The starting design was an antibody Fv set against a nucleotidyltransferase domain-containing protein from Bacteroidota.

Target: MLTFNHSGLLVPDNKIASTIQELENEFVSKIASIKRREIFEAYVKYNEDFKKVCNLDKLHQWIDGSYVTKKINPGDIDLLTFVDNSIVSQLGSKLDDFVYPKSELLYGVDAYIIEVYPENHPNNFRYRGDVAYWLDRFTKTRRIRGNKLSKGFLEIKS

Starting design: VH: EVQLVQSGAEVKKPGASVKVSCKASGYTFTDYLMHWVRQAPGQGLEWIGYIIPEDGGTTYRRKFQGRVTMTADTSTSTVYMELSSLRSEDTAVYYCARARRGEFYFAYWGQGTLVTVSS VL: DVQVTQSPSSLSASVGDRVTITCRSSQSFSKKYADEDLSWYLHKPGKAPQLLIYEASIRASGVPDRFSGSGSGTDFTLTISSLQPEDFATYYCQQSDPRSWTFGQGTKVEIK

Structure prediction before any mutation:
Amino acid sequence: MLTFNHSGLLVPDNKIASTIQELENEFVSKIASIKRREIFEAYVKYNEDFKKVCNLDKLHQWIDGSYVTKKINPGDIDLLTFVDNSIVSQLGSKLDDFVYPKSELLYGVDAYIIEVYPENHPNNFRYRGDVAYWLDRFTKTRRIRGNKLSKGFLEIKS
Amino acid sequence: EVQLVQSGAEVKKPGASVKVSCKASGYTFTDYLMHWVRQAPGQGLEWIGYIIPEDGGTTYRRKFQGRVTMTADTSTSTVYMELSSLRSEDTAVYYCARARRGEFYFAYWGQGTLVTVSS
Amino acid sequence: DVQVTQSPSSLSASVGDRVTITCRSSQSFSKKYADEDLSWYLHKPGKAPQLLIYEASIRASGVPDRFSGSGSGTDFTLTISSLQPEDFATYYCQQSDPRSWTFGQGTKVEIK
């Protein structure tokens, strides 16, 4: 299933296909932490509300941060949601509740949105730039004592 | 060695356009973004936008949207920035600057191109 | 757009002085990655800007160790521990993310 290195970080150092059930099993059920359960339930509520506002049946997300490590009590969950550019344009500030800083205040979720432009769209380069930025951030830890460690992160389509 | 060599100084009248070039060497041209930054006399540095030479994708600061056009010629490893409808406040030194995707700083800069807009 | 404000706008100092320049952004693109998006530059008339510090605290190649950067979140500091004759210049901080590359207004360091 999911594999970790000796530092408790996901491997391989890339996007790892997963599910909400695997997220719950590996990071809530297998790790004794009331805080992890609370964060997971807030994440589920976040997704339900997001789907309603966007009128979507499914979400495409990347999950990162200490939540997807062996750390017992992470402070929050870090995530990106991929949203079609037309939906973002239509909803505008209605999405503010689902991104930092309001998402942290309302849900305890450190969240961002990547606007998706299809491959043949003239603004597709914006999407590719955003993907490159977050891929770089999500495959490395923060700098600790001058060093960043390489790591994986989860991709969930739910 | 990385080098960014810009075209020479330009003098233009209000309402004209200017096209500044930036020729890159010493690296794989299509692996990096090329930014443009300007400095008007007595002013600070001002970011204009960037181009992705790989596919021609551009992002412009809102202030310049509609007046600036950036293009890239991968066969000559050259980026161009064209600014139209020139005004006197567009008088500045224009710099190209390189950044890799995932790098958020400018280690390499062109020598600058003075553009003077006067009647 | 992110607003980036430097303080002071100018200062007079002597060779050997300790100089401190501050940079404040109105917000960061990401709370977690704000430090990685902050850099410092030196600029002299007639020359291209020179990168001094990236990721808030890492000296660029060839930059003397008298230059140091610190800070996090929205508040950052450049320190020159002992000012040298070649350090009289204008200094800029820059906050960047994939869509915004904002410079501070600059701090001119002049000889006293």
């Amino acid at each position: 299933m999911l594999t970790f290195n000796h530092s408790g970080l996901l491997v391989p150092d890339n996007k790892i296909a997963s599910t909400i059930q695997e997220l719950e099993n590996e990071f809530v059920s297998k790790i004794a932490s009331i805080k992890r359960r609370e964060i997971f339930e807030a994440y589920v509520k976040y997704n339900e509300d997001f789907k309603k506002v966007c009128n979507l049946d499914k979400l495409h997300q990347w999950i990162d941060g200490s939540y997807v490590t062996k750390k017992i009590n992470p402070g929050d969950i870090d995530l990106l949601t991929f949203v079609d550019n037309s939906i973002v344009s239509q909803l505008g500030s209605k999405l503010d509740d689902f991104v930092y800083p309001k998402s942290e205040l309302l849900y305890g979720v450190d969240a961002y949105i990547i606007e998706v432009y299809p491959e043949n769209h003239p603004n597709n380069f914006r999407y590719r730039g955003d993907v490159a930025y977050w891929l770089d951030r999500f495959t490395k830890t923060r700098r600790i004592r001058g060093n960043k460690l390489s790591k994986g992160f989860l991709e969930i389509k739910s | 060695e990385v080098q960014l060599v810009q075209s020479g100084a330009e003098v233009k009248k209000p309402g004209a356009s200017v096209k500044v070039s930036c020729k890159a060497s010493g690296y794989t041209f299509t692996d990096y973004l090329m930014h443009w930054v300007r400095q008007a006399p007595g002013q600070g540095l001002e970011w204009i936008g960037y181009i992705i030479p790989e596919d021609g994708g551009t992002t412009y600061r809102r202030k310049f949207q509609g007046r600036v056009t950036m293009t890239a010629d991968t066969s000559t490893s050259t980026v161009y920035m064209e600014l139209s409808s020139l005004r006197s406040e567009d008088t500045a030194v224009y710099y190209c600057a390189r950044a890799r995707r995932g790098e958020f700083y400018f280690a390499y800069w062109g020598q600058g191109t003075l553009v003077t807009v006067s009647s | 757009d992110v607003q980036v404000t430097q303080s002071p706008s100018s200062l007079s100092a002597s060779v050997g002085d300790r100089v401190t320049i501050t940079c404040r952004s109105s917000q960061s693109f990401s709370k977690k990655y704000a430090d990685e998006d902050l850099s410092w530059y030196l600029h002299k008339p007639g020359k291209a800007p020179q990168l001094l510090i990236y990721e808030a605290s890492i000296r660029a190649s060839g930059v003397p160790d008298r230059f140091s950067g610190s800070g996090s979140g929205t508040d950052f500091t450049l320190t020159i521990s002992s000012l040298q004759p070649e350090d009289f210049a204008t200094y800029y901080c820059q906050q960047s993310d994939p869509r915004s590359w904002t410079f501070g207004q600059g701090t001119k360091v002049e000889i006293k």

All structures were modelled, and their effects on binding were predicted rather than measured. H: and L: mark the antibody's heavy and light chains, unprefixed residues belong to the target, and numbering is sequential along each chain.

The Fv sat mainly on a helical surface, with H:F104, L:F29, L:Y33 and L:P98 gathered around Y133, W134 and R137. Salt bridges surrounded this patch: L:E36, L:D37 and L:E55 met the basic group of R137, R143 and K148, while L:K32 paired with D78 and L:R99 with D130.

## Step 1: CDR-H3, L1 and L3

Against the starting design, H:G102A, L:S30V, L:Y33I and L:R99N together lost on predicted binding. The variant could not be placed reliably, so only the old contacts offered clues. Asparagine lacked the charge with which L:R99 had held D130, and isoleucine lacked the ring that L:Y33 had laid against W134 and R137. Either may have mattered.

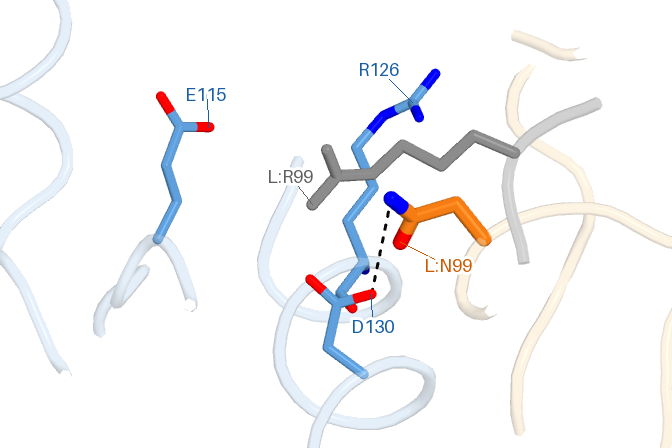
L:R99N near E115, R126 and D130, with the old side chain gray, the new one orange and target residues blue. Each close-up shows one of several predicted models, with close polar atoms joined by dashes; the text goes by what most predictions agree on, which may be fewer bonds.

## Step 2: CDR-L1 and L3

Carrying L:F29Y, L:S30D, L:E36K and L:R99L, the modelled complex appeared far less stable than the start. No trustworthy pose emerged. Plausibly, L:E36K turned attraction to R137 and K148 into repulsion while L:R99L removed the D130 bridge, though no single mutation could be blamed.

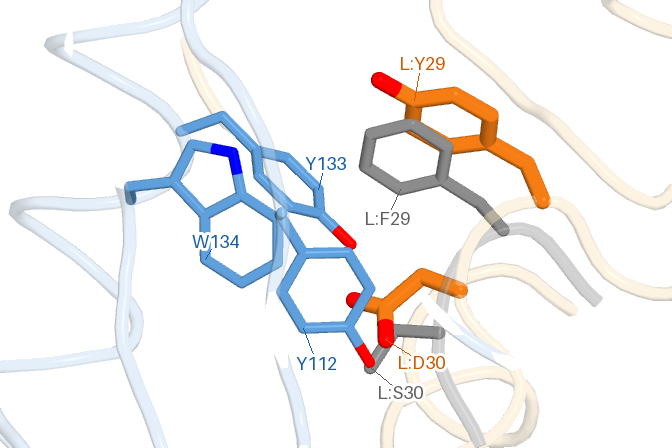
L:F29Y and L:S30D, laid onto the earlier pose beside Y112, Y133 and W134.

## Step 3: CDR-H2, H3 and L3

When H:T58P, H:R100G, L:P98Y and L:R99Y were introduced, predicted binding declined, and the placement was uncertain. Bulky tyrosines replaced both the compact proline against Y133 and the partner of D130. The heavy-chain positions had made little contact, but proline and glycine could have altered their loops.

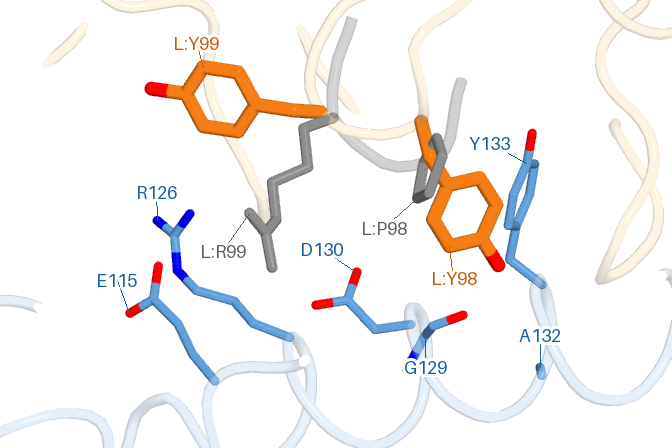
L:R99Y and L:P98Y, laid onto the earlier pose near R126, D130 and Y133.

## Step 4: A proline in CDR-H2

For H:P53V, the prediction was essentially no change in affinity. Neither residue touched the target consistently, and the start remained the working design.

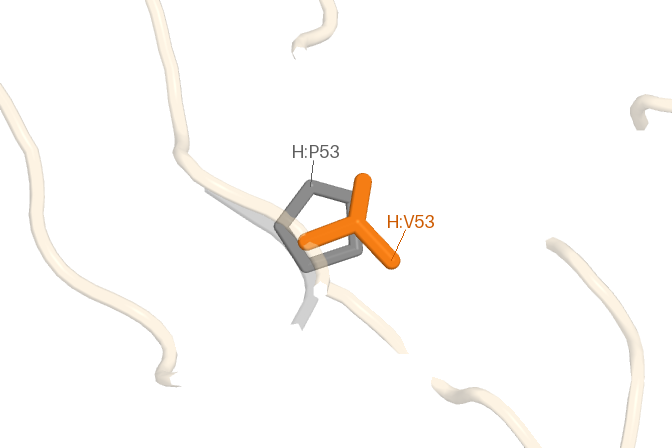
H:P53V, with the old binder laid onto the new pose and no target residue close enough to draw.

## Step 5: Across both chains

H:G102N, L:Y33D, L:I58D and L:R99H were predicted to make a looser binder, whose position stayed unresolved. Aspartate was probably a poor substitute for a ring against W134, and mostly neutral histidine a poor partner for D130. H:G102 had only grazed D136 and R137, as L:I58 had R143.

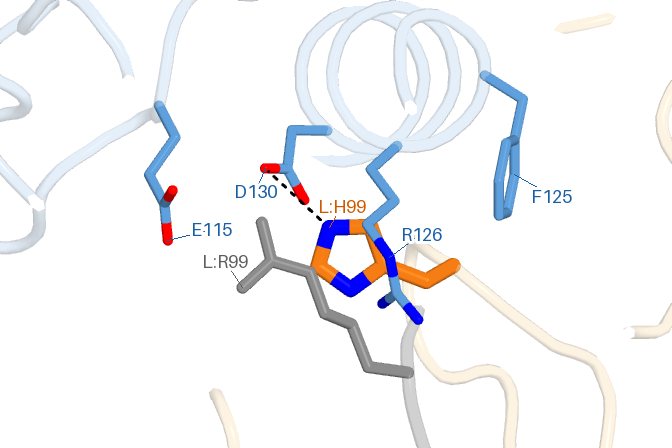
L:R99H near E115, F125, R126 and D130.

## Step 6: CDR-H3 and L1

Against the working design, H:R101N, L:F29Y, L:E36R and L:D37Y lost heavily on computed binding. There was no dependable pose, but both acidic partners of R137 were gone. As in step 2, a positive charge at L:36 accompanied a large loss, suggesting repulsion. Both variants also carried L:F29Y, however, so the cause was not isolated.

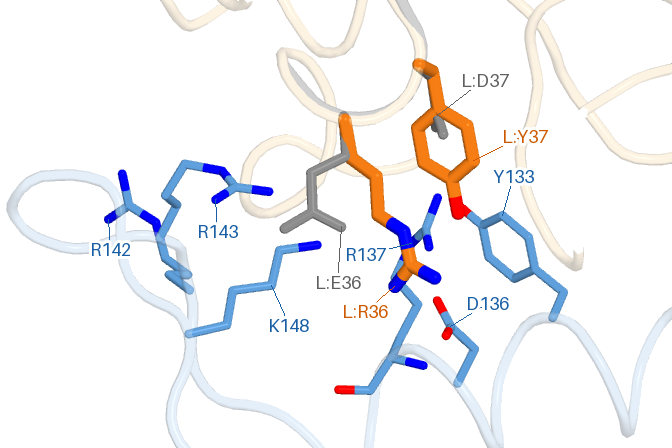
L:E36R and L:D37Y, laid onto the earlier pose near Y133, R137, R143 and K148.

## Step 7: A glutamate in CDR-H2

With H:E54N, the modelled complex appeared about as stable as before. The position made no lasting target contact with or without its charge, and the mutation was not kept.

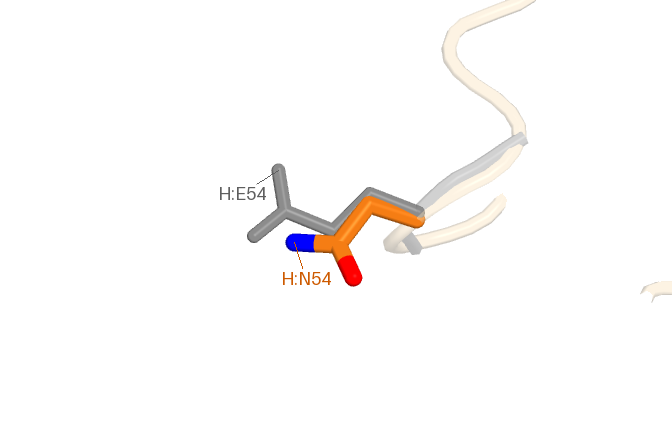
H:E54N, with the old binder laid onto the new pose and no target residue within drawing range.

## Step 8: A lysine in CDR-L1

When L:K31T was introduced, predicted binding held steady. Lysine had rested on Y100, whereas threonine lay against Y112, Y133 and W134 and hydrogen-bonded to Y133. Neighbouring L:K32 picked up Y100 and bridges to D76 and D110. These extra contacts brought no evident benefit, so the start was retained.

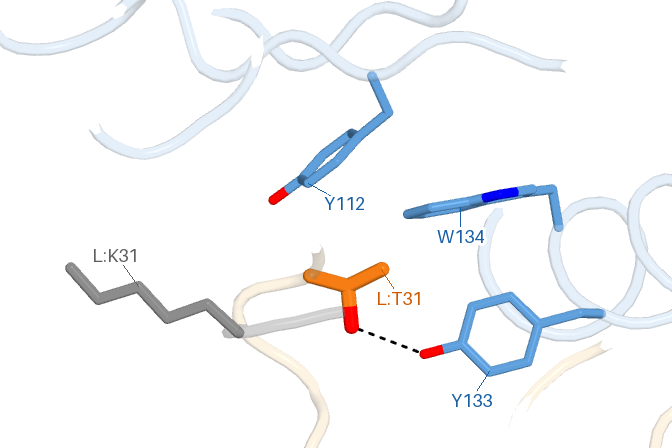
L:K31T beside Y112, Y133 and W134, with the old binder laid onto the new pose.

## Step 9: An aspartate in CDR-L3

For L:D97S, the prediction was a gain of affinity, and the mutation entered the working design. Neither residue steadily contacted the target. Elsewhere, L:P98 reached G129, L:S30 hydrogen-bonded to Y133 and L:K32 bridged to D76. The effect was presumably indirect, with the loops perhaps settling differently once the charge was removed.

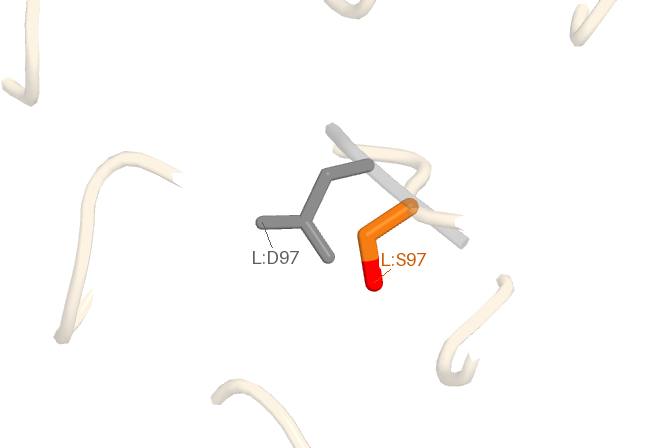
L:D97S, with no target residue near enough to show.

## Step 10: A tyrosine in CDR-L1

L:Y33T was predicted to make the binder neither tighter nor looser, and was set aside. Threonine kept the packing on W134 and R137 but lost R142. The pose shifted: L:F29 left Y133 and W134, while the H:G102 backbone gained hydrogen bonds to D136 and K148, possibly compensating.

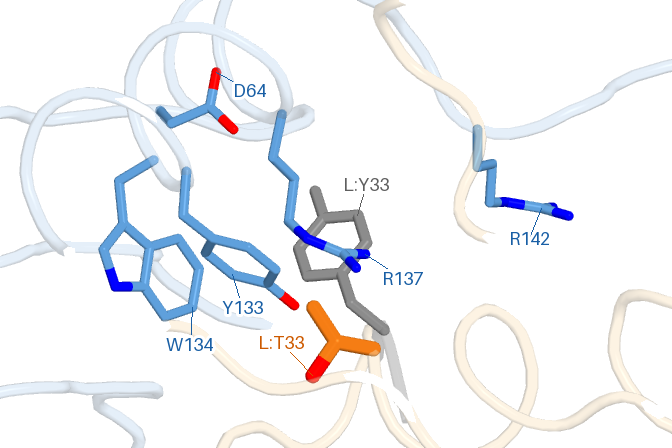
L:Y33T near Y133, W134, R137 and R142.

## Step 11: Charge at L:32

Against the working design, L:K32N roughly tied on predicted binding and was not adopted. Salt bridges to D76, D78 and D110 gave way to a hydrogen bond with D110. Such bridges may add little when the charges must give up water to form them.

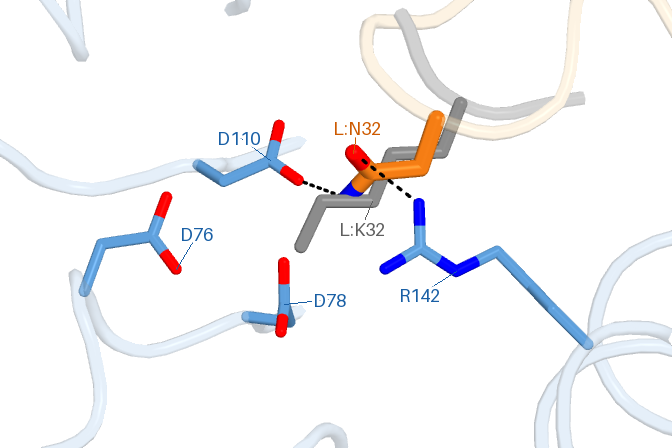
L:K32N near D76, D78, D110 and R142.

## Step 12: A ring in CDR-H3

Carrying H:F104H, the modelled complex appeared more stable, and this became the working design. The smaller, more polar ring lay against Y133, as phenylalanine had. Elsewhere, the L:S30 hydrogen bond to Y133 and the L:E36 bridge to R137 disappeared, so the contacts did not explain the gain.

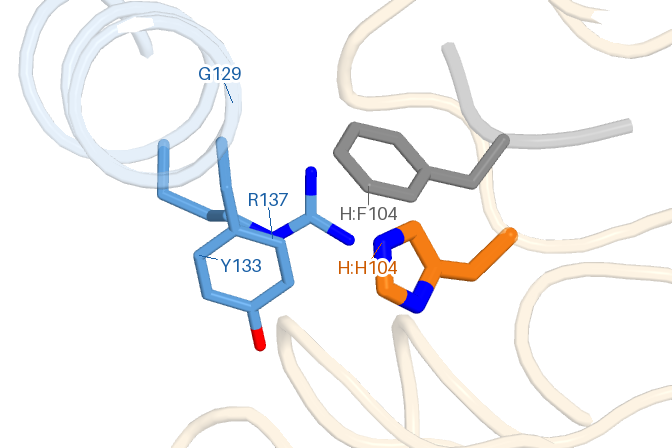
H:F104H beside G129, Y133 and R137.

## Step 13: An arginine in CDR-L3

When L:R99K was introduced, computed binding stayed about level, and arginine was retained. It had bridged to D130 while pressing against the like-charged R126, whereas lysine only brushed D130. Lost attraction and relieved repulsion may have cancelled.

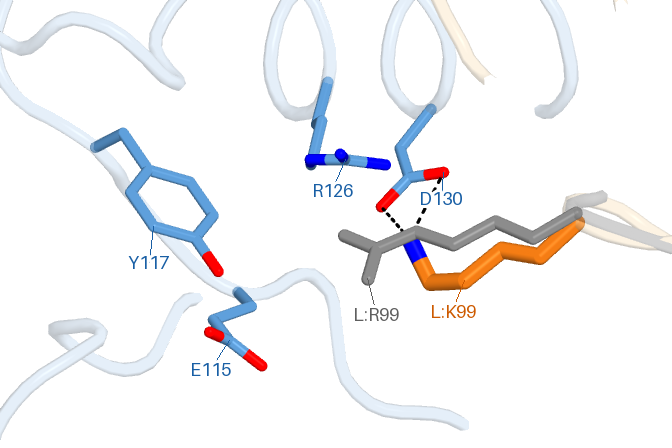
L:R99K near E115, Y117, R126 and D130.

## Step 14: A phenylalanine in CDR-L1

For L:F29L, the prediction was a loss of affinity, leaving the working design unchanged. Phenylalanine had nestled against Y133 and W134, but leucine merely skimmed Y112. In this pose, the smaller side chain apparently could not replace the aromatic packing.

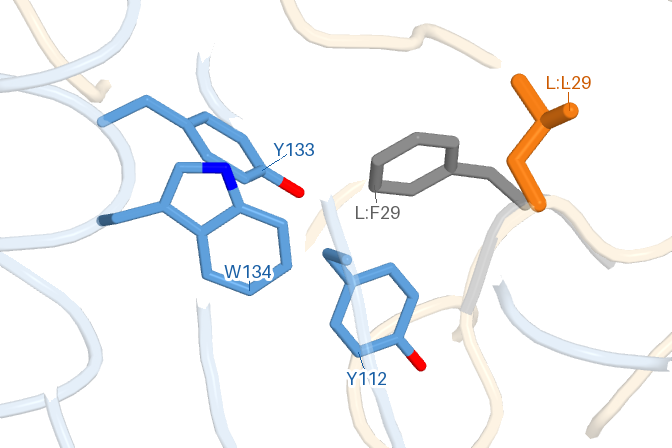
L:F29L beside Y112, Y133 and W134.

## Step 15: Three loops together

H:H104F, L:F29L, L:D37A and L:R99K together were predicted to make a far tighter binder, and all were carried forward.

The pose shifted. Restored H:F104 lay against Y133 and R137, L:L29 now fitted against Y112 and W134, and L:K99 bridged to D130 while remaining near R126. L:D37A gave up a hydrogen bond to Y133 and a bridge to R137, leaving only a glancing contact with R137. Elsewhere, H:R101 gained a bridge to D136 and L:K31 lost one to D76.

Alone, L:F29L had lost and L:R99K had tied, and histidine had beaten phenylalanine at H:104. The small alanine may have allowed a seating that suited the other three mutations, but it was never tested alone, so the credit belonged to the combination.

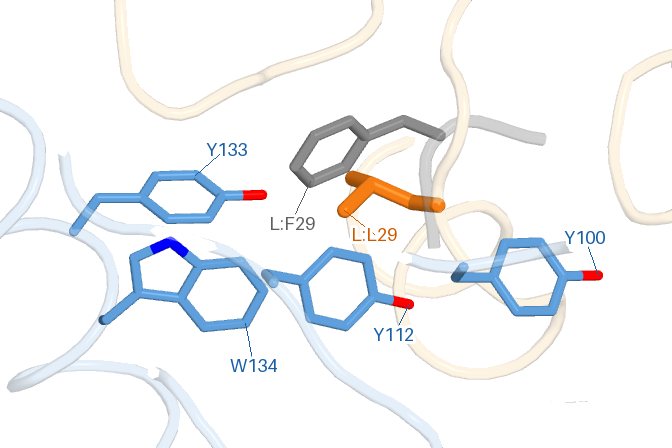
L:F29L beside Y100, Y112, Y133 and W134.

## The best design and the target's preferences

The step 15 variant ranked highest, far above the start in predicted binding, with a confidently modelled interface. It differed from the start by L:F29L, L:D37A, L:D97S and L:R99K.

Final design: VH: EVQLVQSGAEVKKPGASVKVSCKASGYTFTDYLMHWVRQAPGQGLEWIGYIIPEDGGTTYRRKFQGRVTMTADTSTSTVYMELSSLRSEDTAVYYCARARRGEFYFAYWGQGTLVTVSS VL: DVQVTQSPSSLSASVGDRVTITCRSSQSLSKKYADEALSWYLHKPGKAPQLLIYEASIRASGVPDRFSGSGSGTDFTLTISSLQPEDFATYYCQQSSPKSWTFGQGTKVEIK

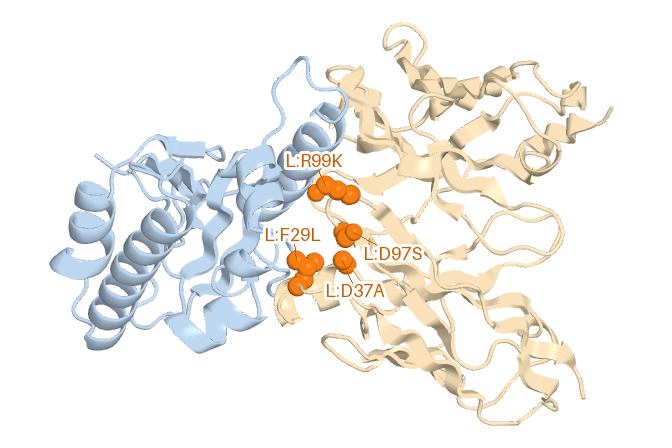
The whole final complex, with the target pale blue, the binder pale orange and side chains that differ from the start as orange spheres.

The predictions favored covering Y112, Y133, W134 and R137 with aromatic or nonpolar side chains, supplied by H:F104, L:L29, L:Y33 and L:P98. The better choice at H:104 and L:29 depended on the accompanying mutations. Serine was preferred to aspartate at L:97, and alanine suited L:37 within the final combination.

Around that patch, the favored design matched charges: acidic L:E36, L:E55 and H:E103 faced the R137, R143 and K148 group, while basic H:R101 and L:K99 faced D136 and D130. L:31 and L:33 each tolerated threonine, and L:32 asparagine.

The predictions argued against a positive charge at L:36 and against losing the basic residue at L:99, although both warnings came only from combined mutations. They also cautioned against judging a design by its contacts alone, since added contacts could bring nothing and lost ones could accompany a predicted gain.